The surface covered by this nanobody is mostly helical, with small alanine side chains, a few leucines and some charged residues, bordered by loops. It belongs to a BetR domain-containing protein from Actinomycetes. Every structure here is modelled, and every change in binding is a computer's judgment of a predicted interface rather than a measurement.

Target sequence: MSLDDRVRSAVAALLHATGETQTELAAALGVSQAQVSRRQSGTAVWSLADCDAVAAHYGIDVLDLVAGPTRASEALPPGRRRTTSRSAVVQEGGAR

Starting nanobody: EVQLVESGGGLVQAGGSLRLSCVASGILSLSDVLAWYRQPPGNERDWVATIKDDGTYYADSVKGRFTVSRDNAKNTLYLQMNSLEPEDTATYYCWDIKRRIWGQGTLVTVSS

Structure prediction before any mutation:
Amino acid sequence: MSLDDRVRSAVAALLHATGETQTELAAALGVSQAQVSRRQSGTAVWSLADCDAVAAHYGIDVLDLVAGPTRASEALPPGRRRTTSRSAVVQEGGAR
Amino acid sequence: EVQLVESGGGLVQAGGSLRLSCVASGILSLSDVLAWYRQPPGNERDWVATIKDDGTYYADSVKGRFTVSRDNAKNTLYLQMNSLEPEDTATYYCWDIKRRIWGQGTLVTVSS
């Protein structure tokens, strides 16, 4: 897996884990949604400066971002994760 | 040394308004891309708004209530916050995306 593929997959994983859209990420980075879409489709690349900005946005180390999707997802702070329907089970479904 | 210093935070009742300022020093001009983030007590820093040239962008939770702007002559970034809610309570940080410099933060507390 190339470095470009690792970064692209890491960004996809972070968007999924947070529930953010490409439009929201683009807005936060100060770039167009089209630029994010081209980077995610592989027709453009995430530059090193872009990787720093993405990592800062998600509150992770840039080295965890470039390591790929698994490492980036593990590094994502719990407070940035979207709430799942698992919360309805998490309370004392202990009656189980 | 480039520094960002936020000010204008304080205690305000729900429904109230505040204007935050972020002054840049040690540089001749602001970056063309600047942002506000906030960190609620005990939670992670989260995006609020970004200004790029004359385009502005907002998180859904603040759209229509917050306005980001800048005054390049004063090297100052602003955040006008209206219709404040208790969930807006946080330390607000300005962020220079290109220089990767955070401000020190200013605390906003919204009482119910």
């Amino acid at each position: 897996m190339s470095l470009d593929d690792r970064v692209r997959s890491a960004v996809a994983a972070l968007l999924h884990a947070t529930g953010e859209t490409q439009t929201e990420l683009a807005a936060a980075l100060g770039v167009s949604q089209a630029q994010v879409s081209r980077r995610q489709s592989g027709t453009a690349v995430w530059s090193l400066a872009d990787c720093d900005a993405v990592a800062a946005h998600y509150g992770i180390d840039v080295l965890d971002l470039v390591a790929g999707p698994t490492r980036a997802s593990e590094a994502l702070p719990p407070g940035r994760r979207r709430t799942t329907s698992r919360s309805a089970v998490v309370q004392e479904g202990g009656a189980r | 040394e480039v520094q960002l210093v936020e000010s204008g935070g304080g205690l305000v009742q729900a429904g109230g308004s505040l204007r935050l300022s972020c002054v840049a020093s040690g540089i001749l001009s602001l970056s063309d891309v600047l942002a506000w983030y906030r960190q609620p007590p005990g939670n992670e820093r989260d995006w609020v708004a970004t200004i790029k040239d004359d385009g502005t962008y907002y998180a859904d939770s603040v759209k229509g209530r917050f306005t980001v702007s800048r005054d390049n002559a004063k090297n100052t970034l602003y955040l006008q916050m209206n219709s404040l809610e208790p969930e807006d309570t946080a330390t607000y940080y300005c962020w220079d995306i290109k220089r990767r410099i955070w401000g020190q933060g200013t605390l906003v507390t919204v009482s119910s």

Residues are numbered sequentially along each chain, without an antibody numbering scheme. Each trial makes one or more swaps in the parent sequence, meaning the best nanobody up to that point.

Problem: What does Val33Phe + Lys52Arg + Tyr57Lys + Arg100Lys do, spread across all three of the nanobody's CDR loops?

Solution: It is predicted to be highly damaging. In the parent, Val33 grazes target Leu29 and Gly30, Lys52 rests on Gly30, Tyr57 lies against Ala27, and Arg100 forms a salt bridge with Asp52. The variant cannot be placed reliably on the target, and no single swap can be blamed.

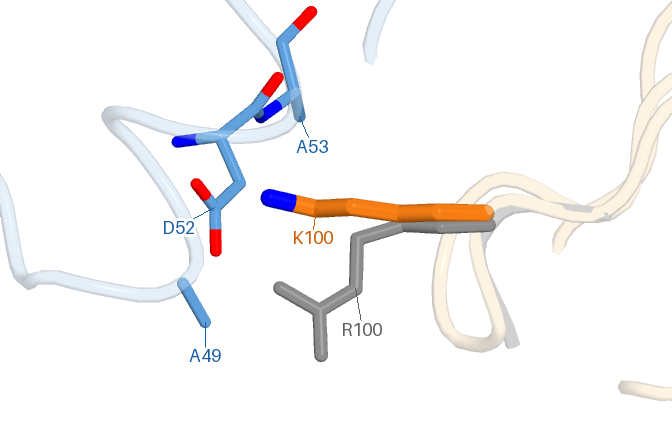
Arg100Lys, overlaid on the parent's pose near target Ala49, Asp52 and Ala53, with the old side chain gray, the new one orange and the target blue. Each close-up shows one of several predicted models, with close polar atoms joined by dashes; some don't hold up in repeat predictions, and the text doesn't count them.

Problem: How does Thr50Ile + Lys52Asn + Tyr57His + Arg100Lys fare?

Solution: This set is computed to be strongly unfavorable, again without a dependable binding position. The parent's Thr50, in CDR2, hydrogen bonds to the backbone of target Ala27 and Ala28, which an isoleucine side chain cannot do. That is only one suspect, since the residues facing Gly30, Ala27 and Asp52 change too.

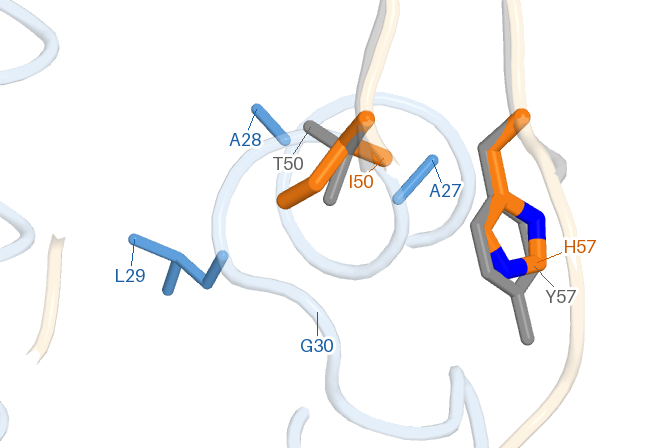
Thr50Ile and Tyr57His on the parent's pose, beside target Ala27 to Gly30.

Problem: What comes of Val33Leu, in CDR1?

Solution: The swap is predicted to be advantageous and enters the parent sequence. Like valine, leucine only brushes target Leu29 and Gly30. Its longer hydrocarbon chain may fit this edge a little better, though the contacts show no clear reason for the gain.

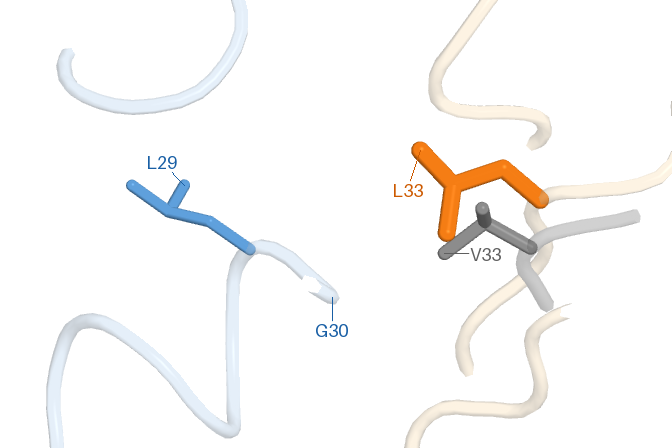
Val33Leu next to target Leu29 and Gly30.

Problem: What does Thr50Ile do by itself?

Solution: Alone, it is predicted to be severely damaging. The current parent's Thr50 sits against target Ala28 and hydrogen bonds to its backbone, whereas the variant has no trustworthy placement. Isoleucine shares threonine's branching but is larger and lacks the hydroxyl, so a lost bond or crowding is the likely cause.

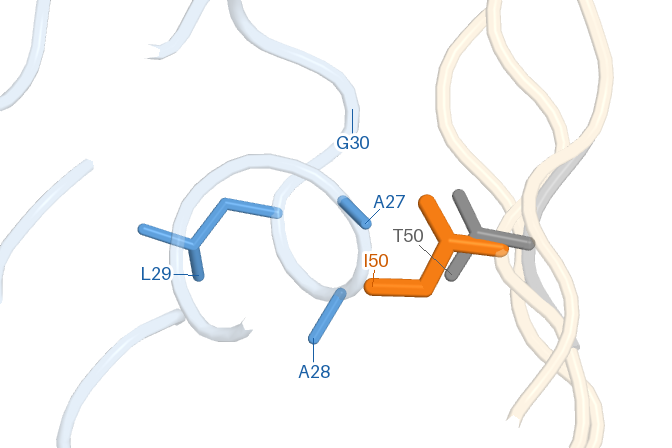
Thr50Ile on the parent's pose, with target Ala27 to Gly30.

Problem: What follows from Ser29Pro + Leu33Val + Asp53Pro + Arg99Lys?

Solution: The combination is computed to be very unfavorable. Nanobody positions 29, 53 and 99 stay clear of lasting contact, and the restored Val33 settles against target Gly30. Thr50 and Lys52 gain hydrogen bonds to the backbone of target Ala27 and Val31, respectively, and Ile97 meets Leu29, while Thr50 loses its packing with Ala28. These contacts do not account for so large a drop. The prolines might strain their loops.

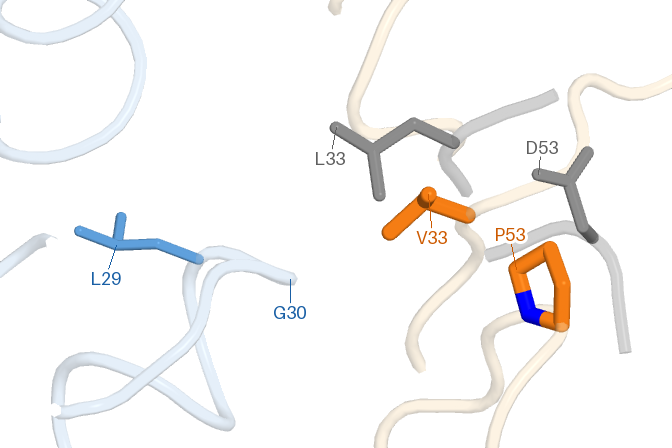
Leu33Val and Asp53Pro, shown with target Leu29 and Gly30.

Problem: How does CDR3 respond to Ile97Thr?

Solution: The change is predicted to be damaging. Ile97 lightly touches target Ala28, Leu29 and Ala53. With threonine the nanobody moves, Thr97 lands against target Ile60, and Thr50 no longer nestles against Ala28. A smaller, polar side chain seems a poor match for the original hydrophobic patch.

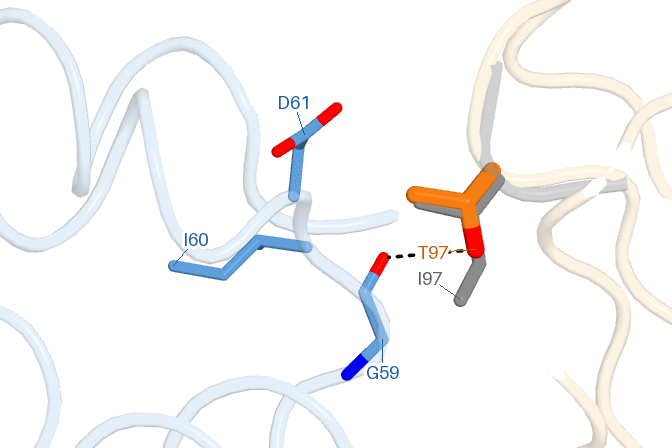
Ile97Thr near target Gly59, Ile60 and Asp61, with the parent overlaid on the new pose.

Problem: What is the effect of Leu33Ile + Lys52Ser + Trp95Pro + Arg100Ser?

Solution: A heavily damaging effect is predicted, and no credible complex emerges. In the parent's CDR3, Trp95 covers target Ala56, and Arg100 lies along Ala49 and Asp52, pairing with the latter's charge. Proline and serine offer neither the broad ring nor the positive charge. The other swaps, near target Gly30, may also contribute.

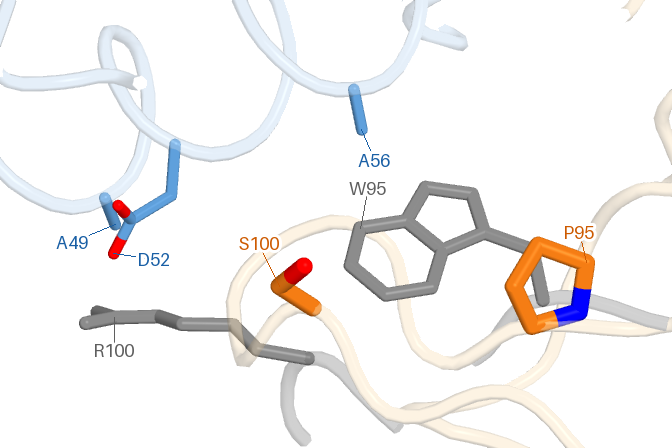
Arg100Ser and Trp95Pro on the parent's pose, by target Ala49, Asp52 and Ala56.

Problem: Where does Thr50Leu + Lys52Pro + Tyr57Gly + Arg100Trp lead?

Solution: It leads to a variant computed to be sharply unfavorable, with its position on the target uncertain. Thr50 gives up its hydroxyl, Lys52 its long chain by target Gly30, Tyr57 its ring over Ala27, and Arg100 its charge opposite Asp52. Any of these losses could matter.

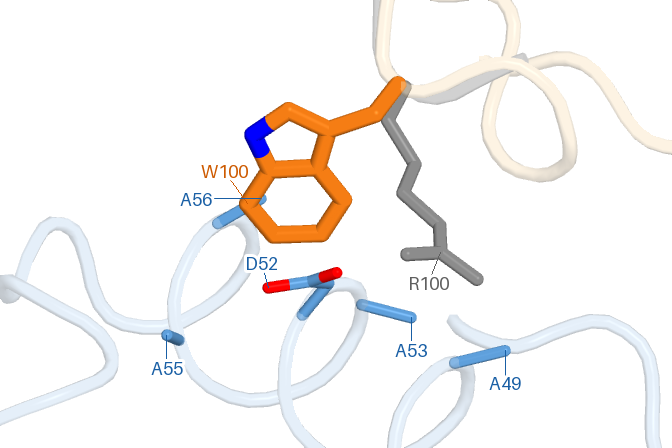
Arg100Trp on the parent's pose, among target Ala49, Asp52, Ala53, Ala55 and Ala56.

Problem: And Leu33Ile + Lys52Ser + Trp95Phe + Ile97Met?

Solution: These swaps are predicted to be highly damaging together, leaving no reliable contacts to read. The residues facing target Leu29, Ala53 and Ala56 remain hydrophobic but change shape, while serine shortens the reach toward Gly30. Preserving hydrophobic character at those positions is apparently not enough in this combination.

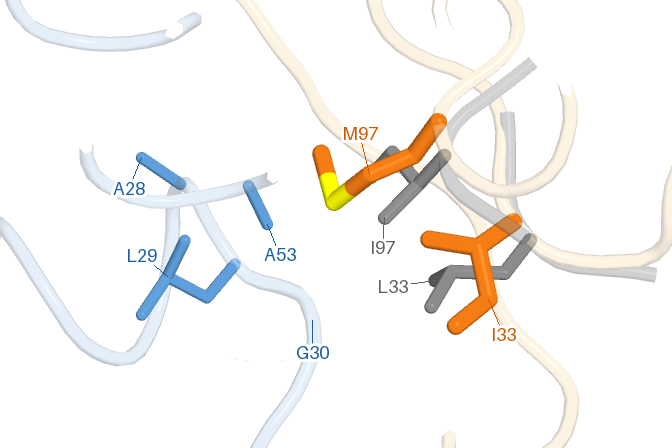
Ile97Met and Leu33Ile with target Ala28, Leu29, Gly30 and Ala53.

Problem: What happens with Leu33Thr?

Solution: It is computed to be unfavorable. Thr33 still skims target Leu29 but no longer Gly30, the nanobody changes position, and Thr50 loses its snug fit against Ala28. Since leucine also beats valine here, a longer nonpolar side chain may help seat this edge.

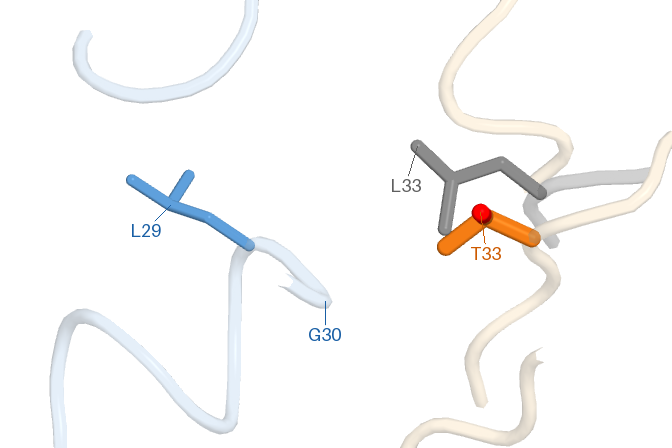
Leu33Thr beside target Leu29 and Gly30.

Problem: How does Lys52Arg + Asp53Pro + Lys98Leu + Arg99Gln turn out?

Solution: The prediction is strongly damaging, with no convincing binding arrangement. Of the replaced residues, only Lys52 consistently touches the target, at Gly30. The others could act through loop shape or overall charge, but the contacts leave the cause open.

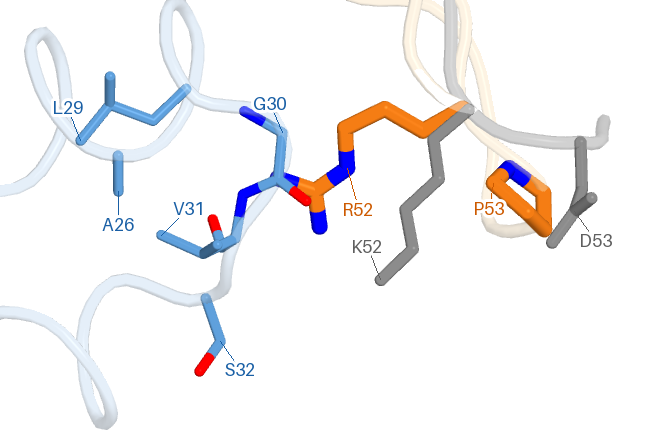
Lys52Arg and Asp53Pro on the parent's pose, near target Ala26 and Leu29 to Ser32.

Problem: What about Leu28Gly + Lys52Arg + Lys98Arg + Arg99Ala?

Solution: This group is computed to be unfavorable. Arg52 keeps the contact with target Gly30 and adds a hydrogen bond to its backbone, and Trp95 now also reaches Ala53. The other swapped positions make no stable contact before or after. The loss is unexplained, and shows that an extra hydrogen bond need not improve a design.

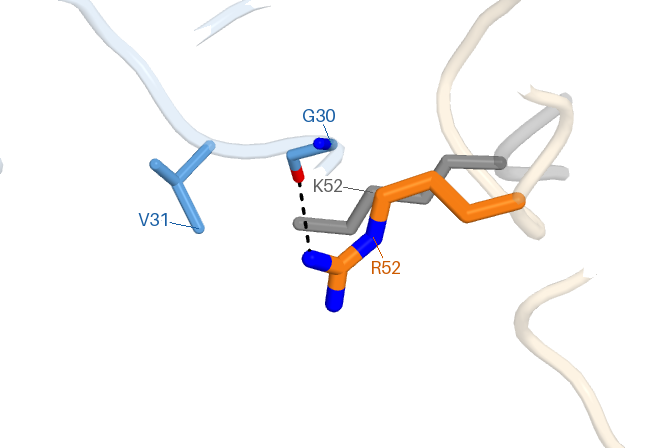
Lys52Arg alongside target Gly30 and Val31.

Problem: What does Ile97Phe do in CDR3?

Solution: It is predicted to be advantageous, and the parent sequence now carries it along with Val33Leu. Where isoleucine only grazes target Ala28, Leu29 and Ala53, phenylalanine presses against Leu29 and Ala53. The larger ring probably fills nonpolar space between the two helices, consistent with the decline seen for threonine.

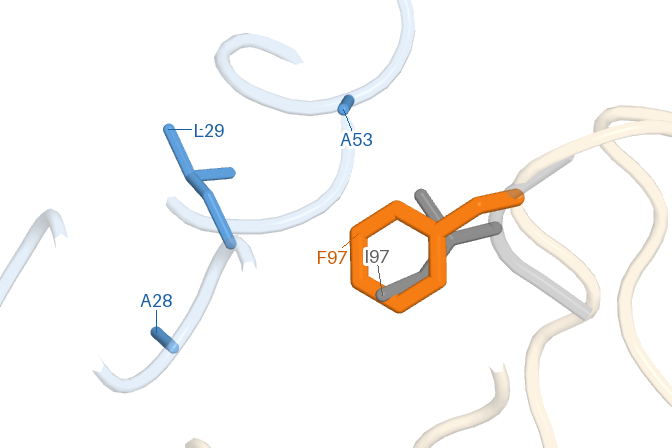
Ile97Phe with target Ala28, Leu29 and Ala53.

Problem: What is the result of Ser31Arg, in CDR1?

Solution: The swap is computed to be markedly unfavorable. Neither serine nor arginine makes sustained contact with the target, so the interface offers no direct explanation.

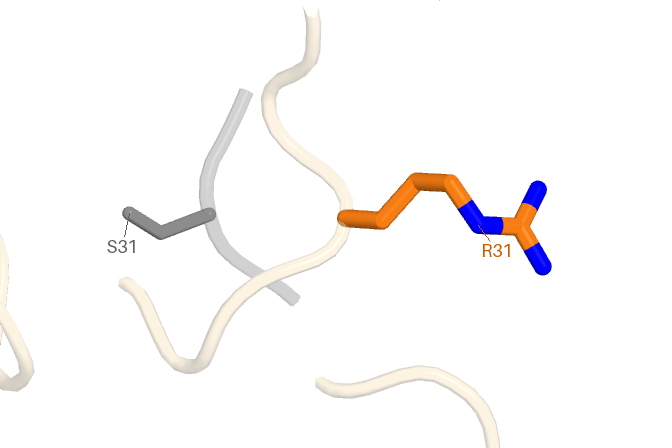
Ser31Arg, with the parent overlaid on the new pose and no target residue near enough to draw.

Problem: How does Leu28Ala + Ser29Gln + Ser31Arg + Lys98Tyr compare?

Solution: The set is predicted to be advantageous, and all four swaps join the parent sequence. None of these positions holds a lasting target contact before or after, so any benefit is presumably indirect and cannot be assigned to one swap. Ser31Arg does badly alone, which suggests its effect depends on the surrounding sequence.

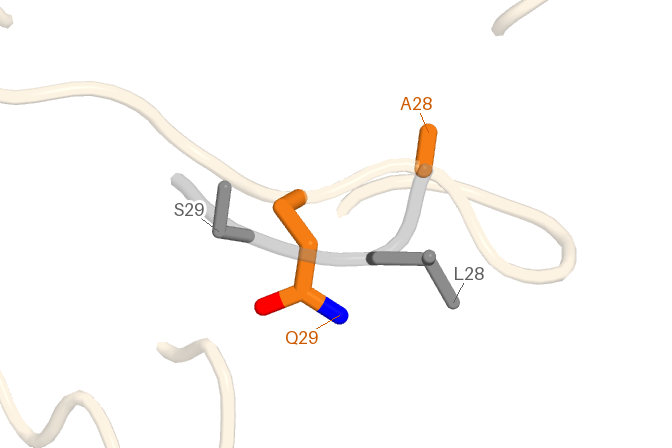
Leu28Ala and Ser29Gln, with the parent overlaid on the new pose and no target residue within drawing range.

Problem: What does Tyr57His change in CDR2?

Solution: Very little, as it is predicted to be tolerated, about level with the parent, which keeps tyrosine. Histidine lies against target Ala27 just as tyrosine does, suggesting that either flat ring can cover this small side chain.

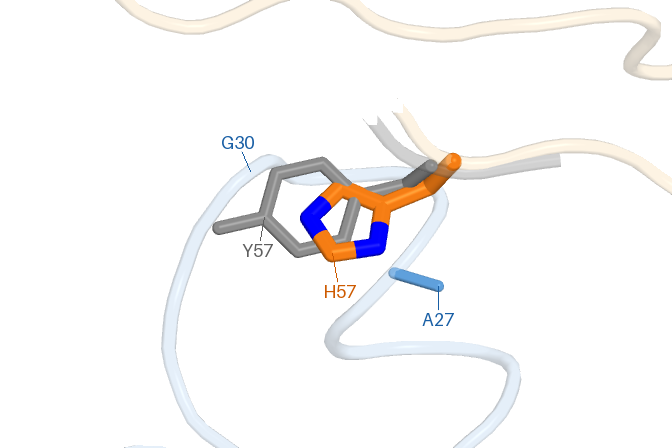
Tyr57His near target Ala27 and Gly30.

The best design overall carries Leu28Ala + Ser29Gln + Ser31Arg + Val33Leu + Ile97Phe + Lys98Tyr. It is predicted to bind far better than the starting nanobody, with a confidently modelled interface.

Final nanobody: EVQLVESGGGLVQAGGSLRLSCVASGIAQLRDLLAWYRQPPGNERDWVATIKDDGTYYADSVKGRFTVSRDNAKNTLYLQMNSLEPEDTATYYCWDFYRRIWGQGTLVTVSS

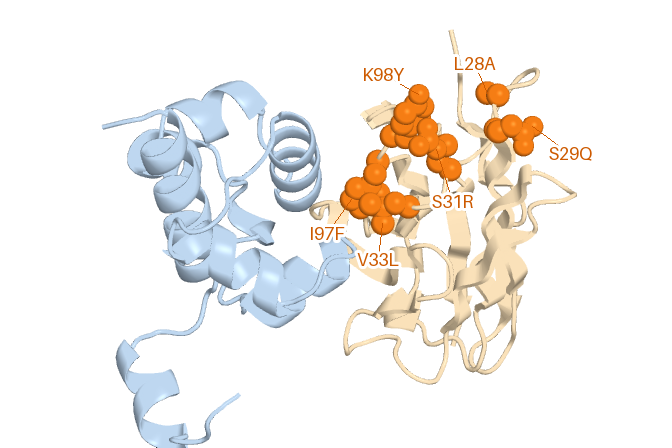
The whole final complex, with the target pale blue, the nanobody pale orange and side chains that differ from the start as orange spheres.

For this target, the predictions favor aromatic side chains over its alanine-rich helices: phenylalanine at nanobody position 97 against Leu29 and Ala53, and tyrosine or histidine at 57 over Ala27. They also favor leucine at 33 and threonine at 50, where it hydrogen bonds to the backbone of target Ala28. Trp95 on target Ala56 and Arg100 opposite Asp52 look worth keeping, though neither is swapped alone.

The nanobody's framework supplies more of the modelled interface, all untested. Tyr37 hydrogen bonds to target His57, Trp47 covers Ala27, Ala28 and His57, Trp102 meets Ala56, and Glu44 lies against Pro77, Gly79 and Arg80. Nanobody Asp60 remains close to the like charge of target Glu24.

The predictions argue against threonine at nanobody positions 33 or 97, isoleucine at 50, and changing several contact residues at once. Swaps away from the interface can move the computed result either way, so they are best judged in the sequence that will carry them.